Interviewer: The target is a LysR family transcriptional regulator from Pseudomonadota, and its sequence is: MKTLDLKIRLRCGDDIAIGPGKADLLAAIQEAGSISGAARLLGMSYRRAWLLVETMNRCFREPLVSTSAGGRHGGGTQLTATGEQVLKSYRDLCVRALAEIESHMGEITALLVT
The starting binder is: GEEEALELVEETAERIVDEFKRLRKKGASLEEALDVIEKLIEEEDREFEKQGLGKYIKKLEGAVDALLEKEIKKHQ

Modelled complex:
């Protein structure tokens, strides 16, 4: 089975607002409930995870990731409503783009060795 | 008890962020200070597990995140 490796990045000036790595980080934050936990899940440094979050929060009209010291029972780090929407929409965009490209790649894939 | 464990979470997170503040005042870059904080978080996570407080690790990590965010925003 031939596979397509597609990387879509949306820019915000000189920054990347959202792309595959930042989408993975948002999903990892959802699972882990902390930036350090998300970094651990992804095998990235805490420093890098913090800087990626900072960039995303700067690029969108509302922050994608928020922290809460007061939310003891469900507190910590979580996606905002905007963060959840961005993650879902980005993943939906990638799925749709892959399906469209796959319908047009037959000439190239026919020439691949396997 | 749970109250005592949550107090320890808060105290531990504050100690970690106090070290961040100290490093920054001594000239460490944000990146350098965050690398040190990562090691401190790992050490305290292990200590929490050792003491049977593993269920509070997410709260500890979240408290550190919140205190660091507040501290970083003071200097923007």
């Amino acid at each position: 089975m031939k596979t397509l490796d597609l990387k879509i990045r949306l820019r915000c000036g000189d920054d990347i607002a959202i792309g595959p790595g930042k989408a993975d980080l948002l999903a990892a934050i959802q699972e882990a409930g902390s930036i350090s936990g998300a970094a651990r899940l992804l095998g990235m440094s805490y420093r890098r995870a913090w800087l990626l979050v900072e960039t995303m929060n700067r690029c969108f009209r509302e922050p994608l990731v928020s922290t809460s010291a007061g939310g003891r029972h469900g507190g910590g780090t979580q996606l905002t409503a905007t963060g959840e929407q961005v993650l879902k929409s980005y993943r939906d965009l990638c799925v749709r783009a892959l399906a469209e490209i796959e319908s047009h790649m037959g000439e190239i894939t026919a020439l691949l060795v396997t | 008890g749970e109250e005592e464990a949550l107090e320890l979470v808060e105290e531990t997170a504050e100690r970690i962020v106090d070290e961040f503040k100290r490093l920054r005042k001594k000239g460490a870059s944000l990146e350098e200070a965050l690398d040190v904080i990562e090691k401190l978080i790992e050490e305290e996570d292990r200590e929490f597990e050792k003491q049977g407080l593993g269920k509070y690790i997410k709260k500890l990590e979240g408290a550190v995140d919140a205190l660091l965010e507040k501290e970083i925003k003071k200097h923007q």
The structures and binding effects discussed here are plausible, but they are computed, not measured. Does combining isoleucine 37 to threonine with leucine 68 to phenylalanine impair binding of this binder to the target?

Designer: Yes, binding is predicted to be badly impaired, so the start remains the running best. In the binder's helix 2, Ile37 rests against the target's Tyr46, and Thr37 loses that contact. Phe68, in helix 3, still covers the target's Tyr46 and Trp50, as leucine did. The small, more polar threonine probably suits the aromatic Tyr46 poorly, though the two mutations aren't separated here.

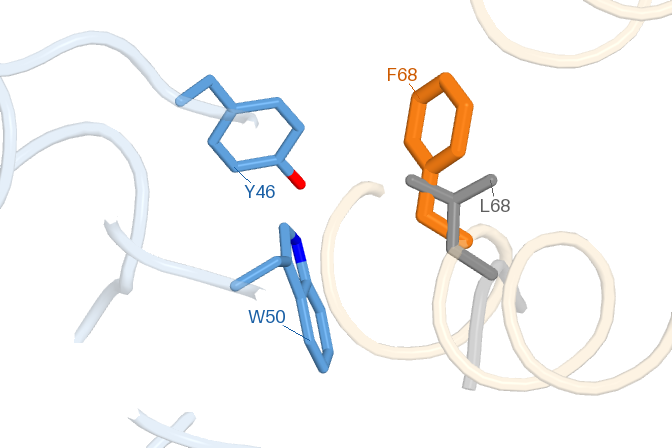
Leucine 68 to phenylalanine, with the old side chain in gray, the new one in orange, and the target's Tyr46 and Trp50 in blue. Only one of the repeated predictions is pictured each time, with dashes for its possible hydrogen bonds; the description keeps to bonds found in a majority of the models.

Interviewer: Next, leucine 34 to glutamine in helix 2 with alanine 66 to histidine in helix 3. Do they weaken binding?

Designer: No, predicted binding looks about the same, and the running best stays as it was. Leu34 lies against the target's Tyr46, Arg47 and Trp50, while Gln34 keeps only Arg47. Ala66 touches just the target's Ala69, whereas His66 also reaches Thr67 and Ser68 and hydrogen-bonds to Thr67. The gains at 66 may offset the losses at 34.

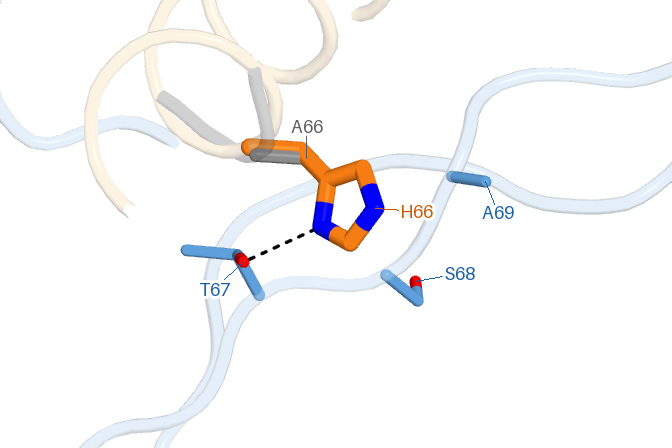
Alanine 66 to histidine, near the target's Thr67, Ser68 and Ala69.

Interviewer: If we introduced leucine 34 to alanine and aspartate 65 to glutamate, should we expect the binder to improve?

Designer: No, expect a steep decline; the mutations are dropped. In the running best, Asp65 of helix 3 packs against the target's Ile35, hydrogen-bonds to that residue's backbone, and hydrogen-bonds to Tyr46 and Thr77. Leu34 covers Tyr46, Arg47 and Trp50. The variant's modelled placement is too uncertain to read new contacts from. Glutamate keeps the charge but is longer, so it may not fit where aspartate does, and alanine offers far less surface than leucine. Either could be responsible.

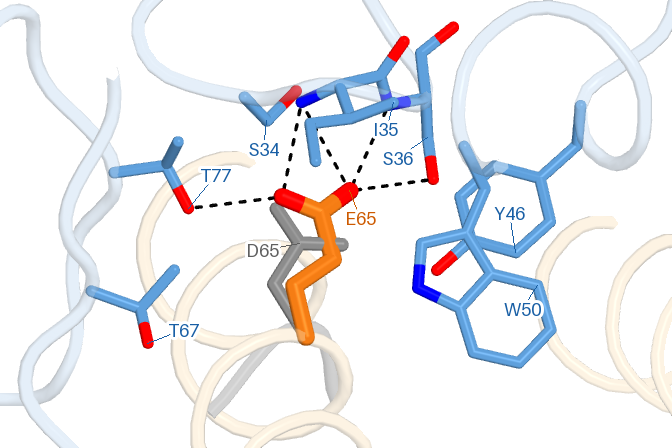
Aspartate 65 to glutamate, among the target's Ser34, Ile35, Ser36, Tyr46, Trp50, Thr67 and Thr77.

Interviewer: If it isn't too much trouble, could you let me know whether glutamate 31 to glutamine, aspartate 35 to asparagine and leucine 68 to methionine, made together, are likely to hurt the interaction with the target?

Designer: Yes, they likely hurt it a great deal, so the running best is unchanged. Glu31 and Asp35, both in helix 2, lie against the target's Arg47, and Asp35 forms a salt bridge with it. Gln31 stays in touch, but Asn35 has no steady contact. Met68 keeps Trp50 and loses Tyr46. Removing two negative charges beside a positive arginine is a likely cause, although methionine's share can't be separated out.

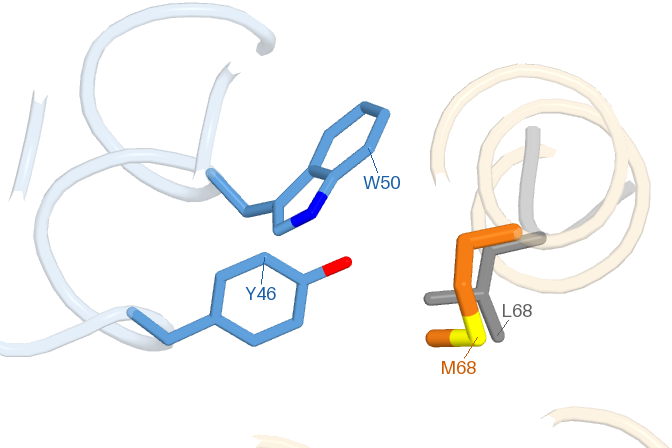
Leucine 68 to methionine, facing the target's Tyr46 and Trp50.

Interviewer: Does pairing alanine 66 to leucine with glutamate 69 to threonine impair binding of this binder to the target?

Designer: No, binding is predicted to be left roughly intact, with no gain to carry forward. Leu66 extends from the target's Ala69 onto Thr67 and Ser68. At 69, also in helix 3, glutamate packs on Trp50 and hydrogen-bonds to Thr67, while the shorter threonine makes only slight contact with either. The extra surface at 66 may make up for what is lost at 69.

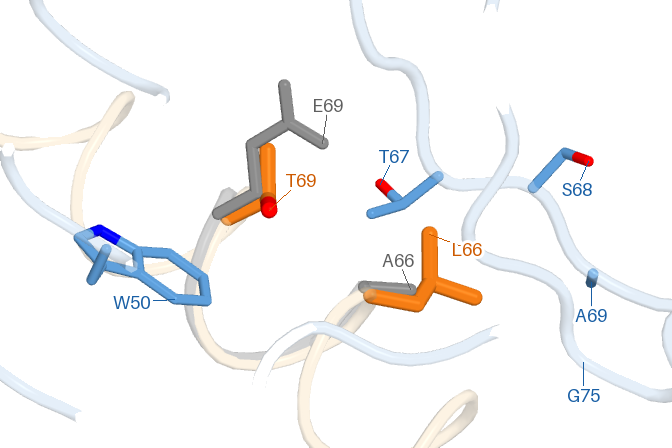
Alanine 66 to leucine and glutamate 69 to threonine, near the target's Trp50, Thr67, Ser68, Ala69 and Gly75.

Interviewer: Now isoleucine 37 to arginine, glutamate 38 to aspartate and glutamate 69 to aspartate. Do these weaken binding?

Designer: Yes, by a large margin in the prediction, and none is kept. Ile37 and Glu38 both contact the target's Tyr46, with Glu38 also hydrogen-bonding to its backbone. Glu69 serves Trp50 and Thr67. The new arrangement can't be modelled with confidence, so the contacts don't say which mutation matters most. A charged arginine replacing a greasy isoleucine beside an aromatic ring is one plausible culprit.

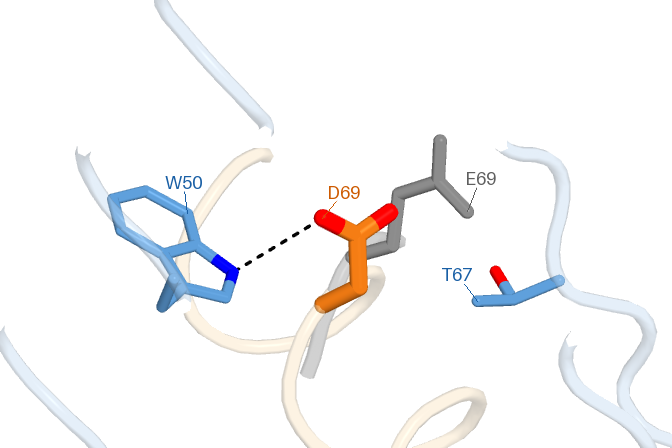
Glutamate 69 to aspartate, next to the target's Trp50 and Thr67.

Interviewer: If we introduced glutamate 10 to aspartate in helix 1 and leucine 68 to tyrosine in helix 3, should we expect the binder to improve?

Designer: No, expect no meaningful change, so the running best stands. Glu10 only grazes the target's Arg72, while Asp10 hydrogen-bonds to the backbone of Gly71. Tyr68 keeps Trp50 but gives up Tyr46. Elsewhere, Asp35 loses its modelled contact and salt bridge with the target's Arg47, and Leu34 loses Trp50. The contacts don't explain why the prediction holds steady despite those losses.

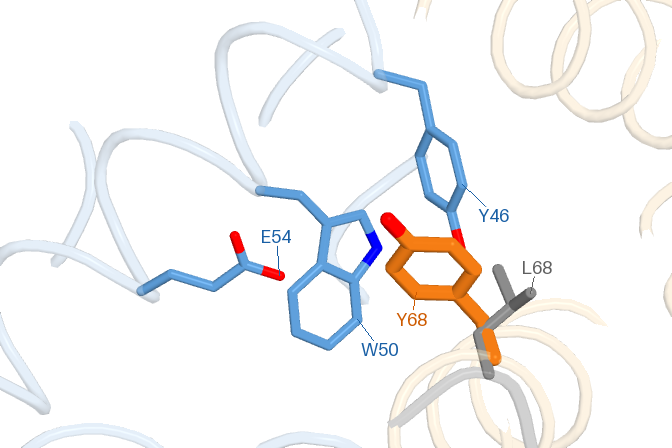
Leucine 68 to tyrosine, with the target's Tyr46, Trp50 and Glu54.

Interviewer: If it isn't too much trouble, could you let me know whether leucine 34 to isoleucine with aspartate 65 to asparagine is likely to hurt the interaction with the target?

Designer: Yes, it likely hurts it severely, and the running best is kept. The binder settles in a different modelled pose. Ile34 leaves Tyr46, Arg47 and Trp50 for the target's Leu51. Asn65 no longer reaches Ile35 or Thr77; it packs on Tyr46 and hydrogen-bonds to Arg47. Asparagine is close to aspartate in size but lacks its charge, which may matter here, though isoleucine could contribute too.

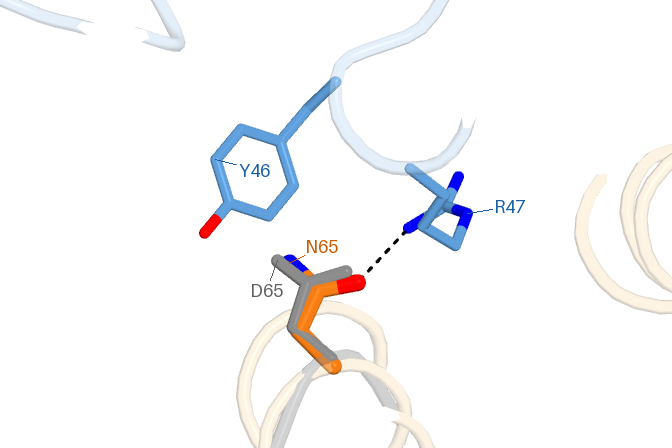
Aspartate 65 to asparagine, with the old binder laid onto the new pose, near the target's Tyr46 and Arg47.

Interviewer: Does alanine 66 to arginine, together with leucine 68 to phenylalanine, impair binding of this binder to the target?

Designer: Yes, binding is predicted to be strongly impaired, and neither mutation is carried on. Arg66 only brushes the target's Thr67 and Ser68 and loses Ala69. Phe68 holds Trp50 but not Tyr46. Contacts from Leu34 to Trp50 and from Asp35 to Arg47 also disappear. A long, charged side chain may sit badly at 66, where histidine and leucine are tolerated, but phenylalanine is a suspect as well.

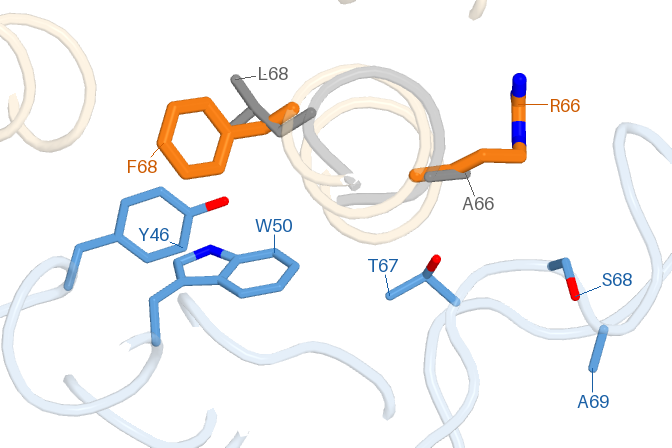
Leucine 68 to phenylalanine and alanine 66 to arginine, by the target's Tyr46, Trp50, Thr67, Ser68 and Ala69.

Interviewer: And leucine 34 to valine with aspartate 45 to glutamine, both in helix 2? Does that weaken binding?

Designer: Yes, the computed drop is large, so the running best doesn't move. Leu34 covers the target's Tyr46, Arg47 and Trp50, and Asp45 forms a salt bridge with Arg40. No reliable placement emerges for the variant. Glutamine has no charge to offer Arg40, which probably costs something, while valine is shorter than leucine. The pair can't be untangled.

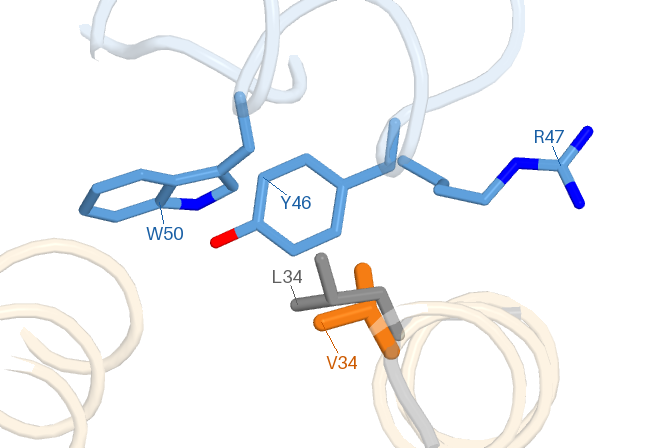
Leucine 34 to valine, against the target's Tyr46, Arg47 and Trp50.

Interviewer: If we introduced aspartate 35 to leucine, lysine 59 to glutamine and glutamate 69 to arginine, should we expect the binder to improve?

Designer: No, expect a marked decline, with nothing carried forward. Leu35 still touches the target's Arg47 but can't form aspartate's salt bridge. At 59, in helix 3, both residues make only marginal contact around His73. Arg69 keeps Trp50 and gains a salt bridge with the target's Glu54, but loses the hydrogen bond to Thr67. The lost charge pairing at 35 is a reasonable suspect, and the new one at 69 evidently doesn't rescue the design.

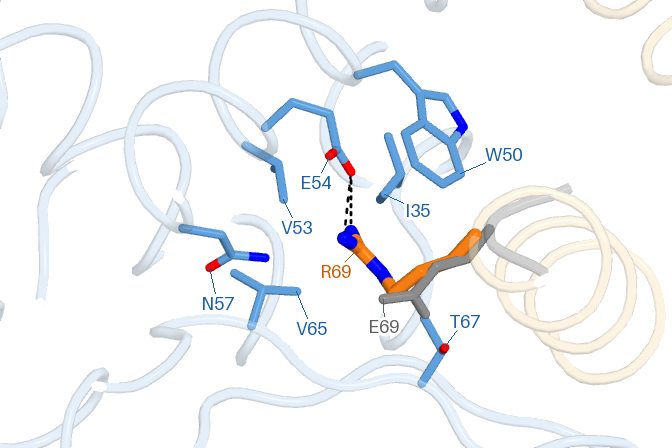
Glutamate 69 to arginine, among the target's Ile35, Trp50, Val53, Glu54, Asn57, Val65 and Thr67.

Interviewer: If it isn't too much trouble, could you let me know whether alanine 66 to valine with leucine 68 to methionine is likely to hurt the interaction with the target?

Designer: No, it should actually help, according to the prediction. Both mutations enter the running best. Val66 swaps the target's Ala69 for Thr67, and Met68 stays on Trp50 while giving up Tyr46. Asp65 gains contact with Ser34 but loses its hydrogen bond to Tyr46. Valine's added nonpolar surface may help, but the contact changes are mixed and don't fully account for the gain.

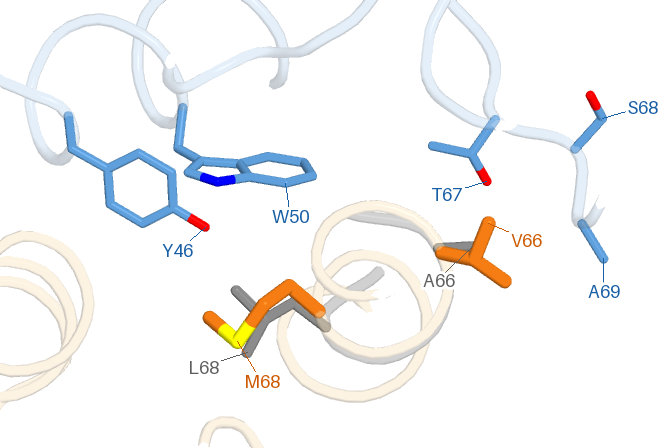
Alanine 66 to valine and leucine 68 to methionine, beside the target's Tyr46, Trp50, Thr67, Ser68 and Ala69.

Interviewer: On that new running best, does the set of aspartate 35 to isoleucine, glutamate 38 to tyrosine and aspartate 65 to tyrosine impair binding of this binder to the target?

Designer: Yes, the model predicts severe impairment, and all three are left out. They replace Asp35, which pairs with the target's Arg47; Glu38, which hydrogen-bonds to Tyr46's backbone; and Asp65, which bonds to Ile35's backbone and to Thr77. The variant has no dependable modelled pose. Three acidic side chains vanish at once, so lost charge is a likely reason, without showing which loss weighs most.

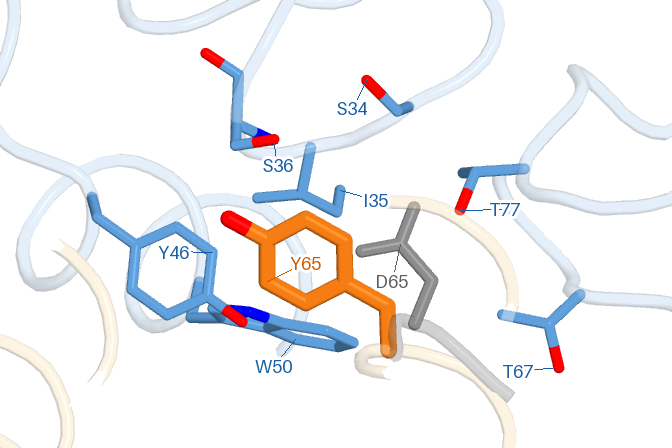
Aspartate 65 to tyrosine, laid onto the earlier design's pose, with the target's Ser34, Ile35, Ser36, Tyr46, Trp50, Thr67 and Thr77.

Interviewer: Then serine 29 to threonine, isoleucine 41 to valine and glutamate 69 to methionine. Do they weaken binding?

Designer: No, together they are predicted to strengthen it, and all three join the running best. Residue 29, in a loop, has no steady target contact before or after. Ile41, in helix 2, packs on the target's Ser36 and Tyr46, while Val41 just skims Ser36. Met69 gives up glutamate's hydrogen bond to Thr67, but covers Val65 as well as Trp50 and Thr67. A nonpolar side chain plausibly suits that surface, though the gain belongs to the set. Glu61 and Gln76 also pick up contacts with Ser36 and Glu54.

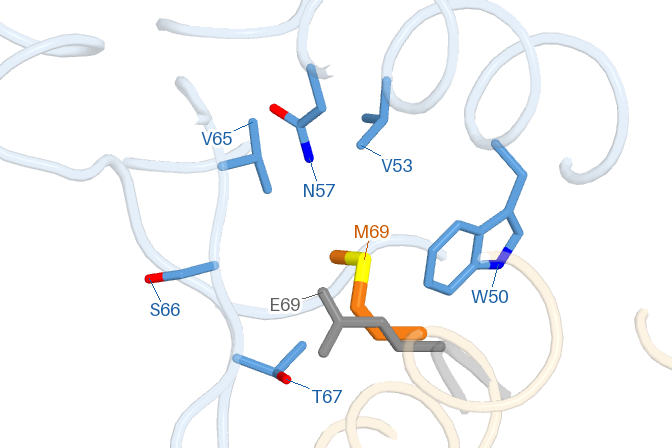
Glutamate 69 to methionine, near the target's Trp50, Val53, Asn57, Val65, Ser66 and Thr67.

Interviewer: If we introduced aspartate 65 to alanine, methionine 69 to tyrosine and glutamine 76 to lysine, should we expect the binder to improve?

Designer: No, expect a heavy loss; the running best is retained. Asp65 packs on the target's Ser34, Ile35 and Trp50 and hydrogen-bonds to Ile35's backbone and Thr77. Met69 covers Trp50, Val65 and Thr67, and Gln76, in a loop, hydrogen-bonds to Glu54. The replacement contacts can't be modelled reliably. Alanine can't make aspartate's side-chain hydrogen bonds, which may explain much of the loss, but the other two mutations remain possible contributors.

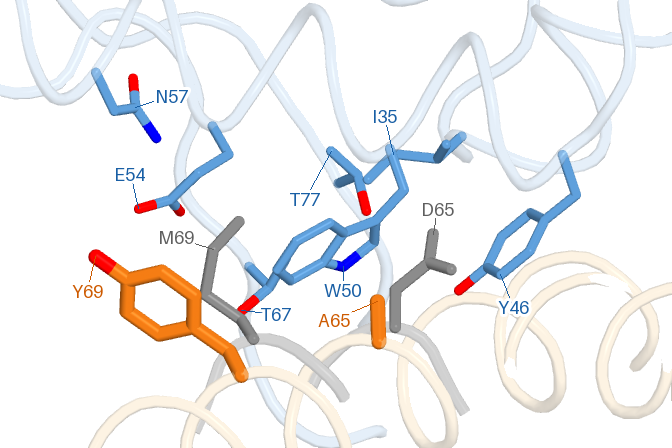
Aspartate 65 to alanine and methionine 69 to tyrosine, around the target's Ile35, Tyr46, Trp50, Glu54, Asn57, Thr67 and Thr77.

Interviewer: If it isn't too much trouble, could you let me know whether glutamate 61 to isoleucine with glycine 62 to leucine, both in helix 3, is likely to hurt the interaction with the target?

Designer: Yes, it likely hurts it badly, so neither is adopted. Glu61 hydrogen-bonds to the target's Ser34, packs on Ser36 and pairs with Arg40. Ile61 merely grazes the two serines. Leu62 gains a contact with Gly76, but Asp45 loses its salt bridge with Arg40, and Glu38 loses its hydrogen bond to Tyr46's backbone. An uncharged residue at 61 is probably a poor match for Arg40, although the bulkier residue at 62 may also disturb the fit.

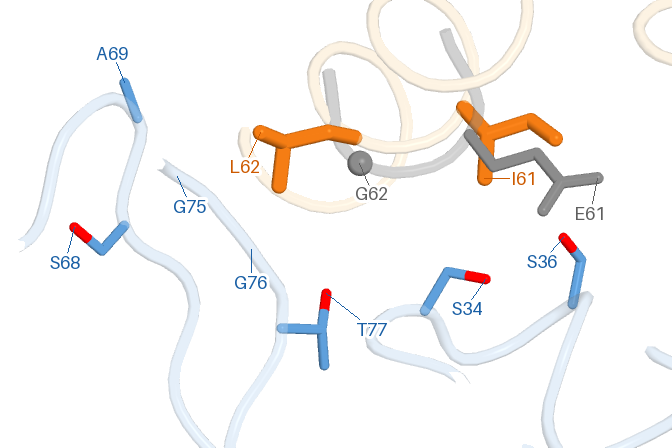
Glycine 62 to leucine and glutamate 61 to isoleucine, by the target's Ser34, Ser36, Ser68, Ala69, Gly75, Gly76 and Thr77.

Interviewer: Does alanine 63 to proline, with methionine 69 to arginine, impair binding of this binder to the target?

Designer: Yes, a large impairment is predicted, and the running best survives unchanged. Position 63, in helix 3, barely meets the target's glycine loop with either residue. Arg69 keeps Trp50 and Thr67 and hydrogen-bonds to Val65's backbone, so direct contacts alone don't explain the fall. Proline tends to disrupt helices, which may be the reason, but arginine isn't cleared.

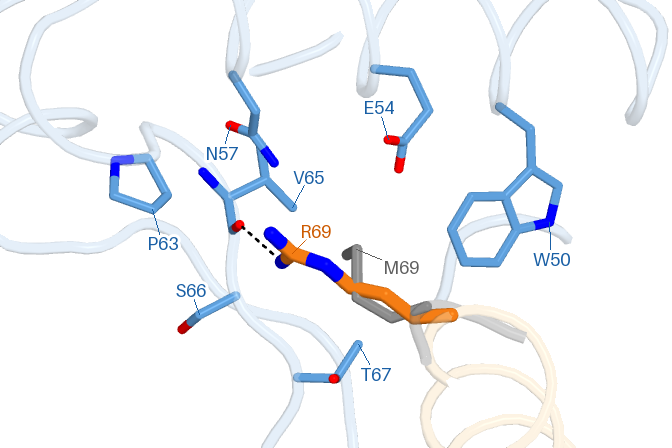
Methionine 69 to arginine, near the target's Trp50, Glu54, Asn57, Pro63, Val65, Ser66 and Thr67.

Interviewer: Which design stands as the overall best, and what does it carry?

Designer: It is the starting binder with serine 29 to threonine, isoleucine 41 to valine, alanine 66 to valine, leucine 68 to methionine and glutamate 69 to methionine. It is predicted to bind better than the start, and its modelled interface is confident. Its sequence is: GEEEALELVEETAERIVDEFKRLRKKGATLEEALDVIEKLVEEEDREFEKQGLGKYIKKLEGAVDVLMMKEIKKHQ

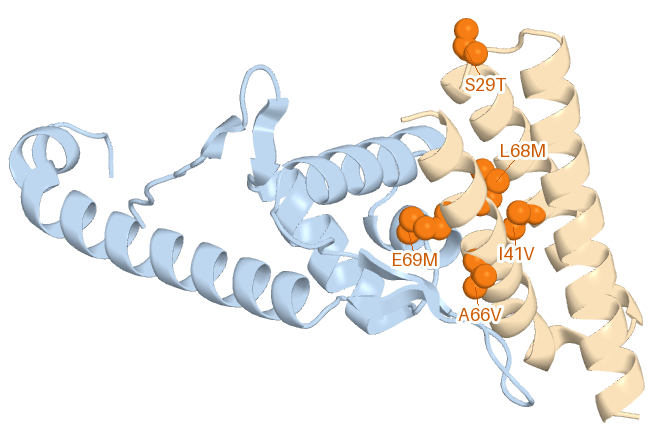
The whole final complex, with the target in pale blue, the binder in pale orange, and the side chains that differ from the start as orange spheres.

Interviewer: So what does this target want from a binder?

Designer: The predictions favor two binder helices that combine acidic side chains with nonpolar ones. The target's Arg40 and Arg47 call for negative charge: Asp45 and Glu61 pair with Arg40, and Asp35 with Arg47. Every design that neutralizes one of these positions is predicted to fare far worse, though always alongside other mutations. Asp65 looks just as demanding. Glutamate, asparagine, tyrosine and alanine all coincide with large losses there, so keeping aspartate is the cautious choice. Glu38 is also best kept, on thinner evidence.

Around the target's Tyr46 and Trp50, nonpolar side chains are favored. Ile37 should stay nonpolar, since designs with threonine or arginine there do badly. Leucine is the safest choice at 34: alanine, isoleucine and valine appear in poor designs, while glutamine is tolerated alongside histidine 66. At 68, methionine appears in the best design and tyrosine is tolerated, but both designs with phenylalanine fall well short.

Near the target's Thr67, position 66 accepts modest side chains, with valine in the best design and arginine in a poor one. At 69, methionine is favored as part of a set, threonine is tolerated, and aspartate, arginine and tyrosine all appear in failures. It also seems wise to avoid proline within helix 3 and bulk at Gly62. Because the mutations came in groups, these are leanings to test one at a time, not settled rules.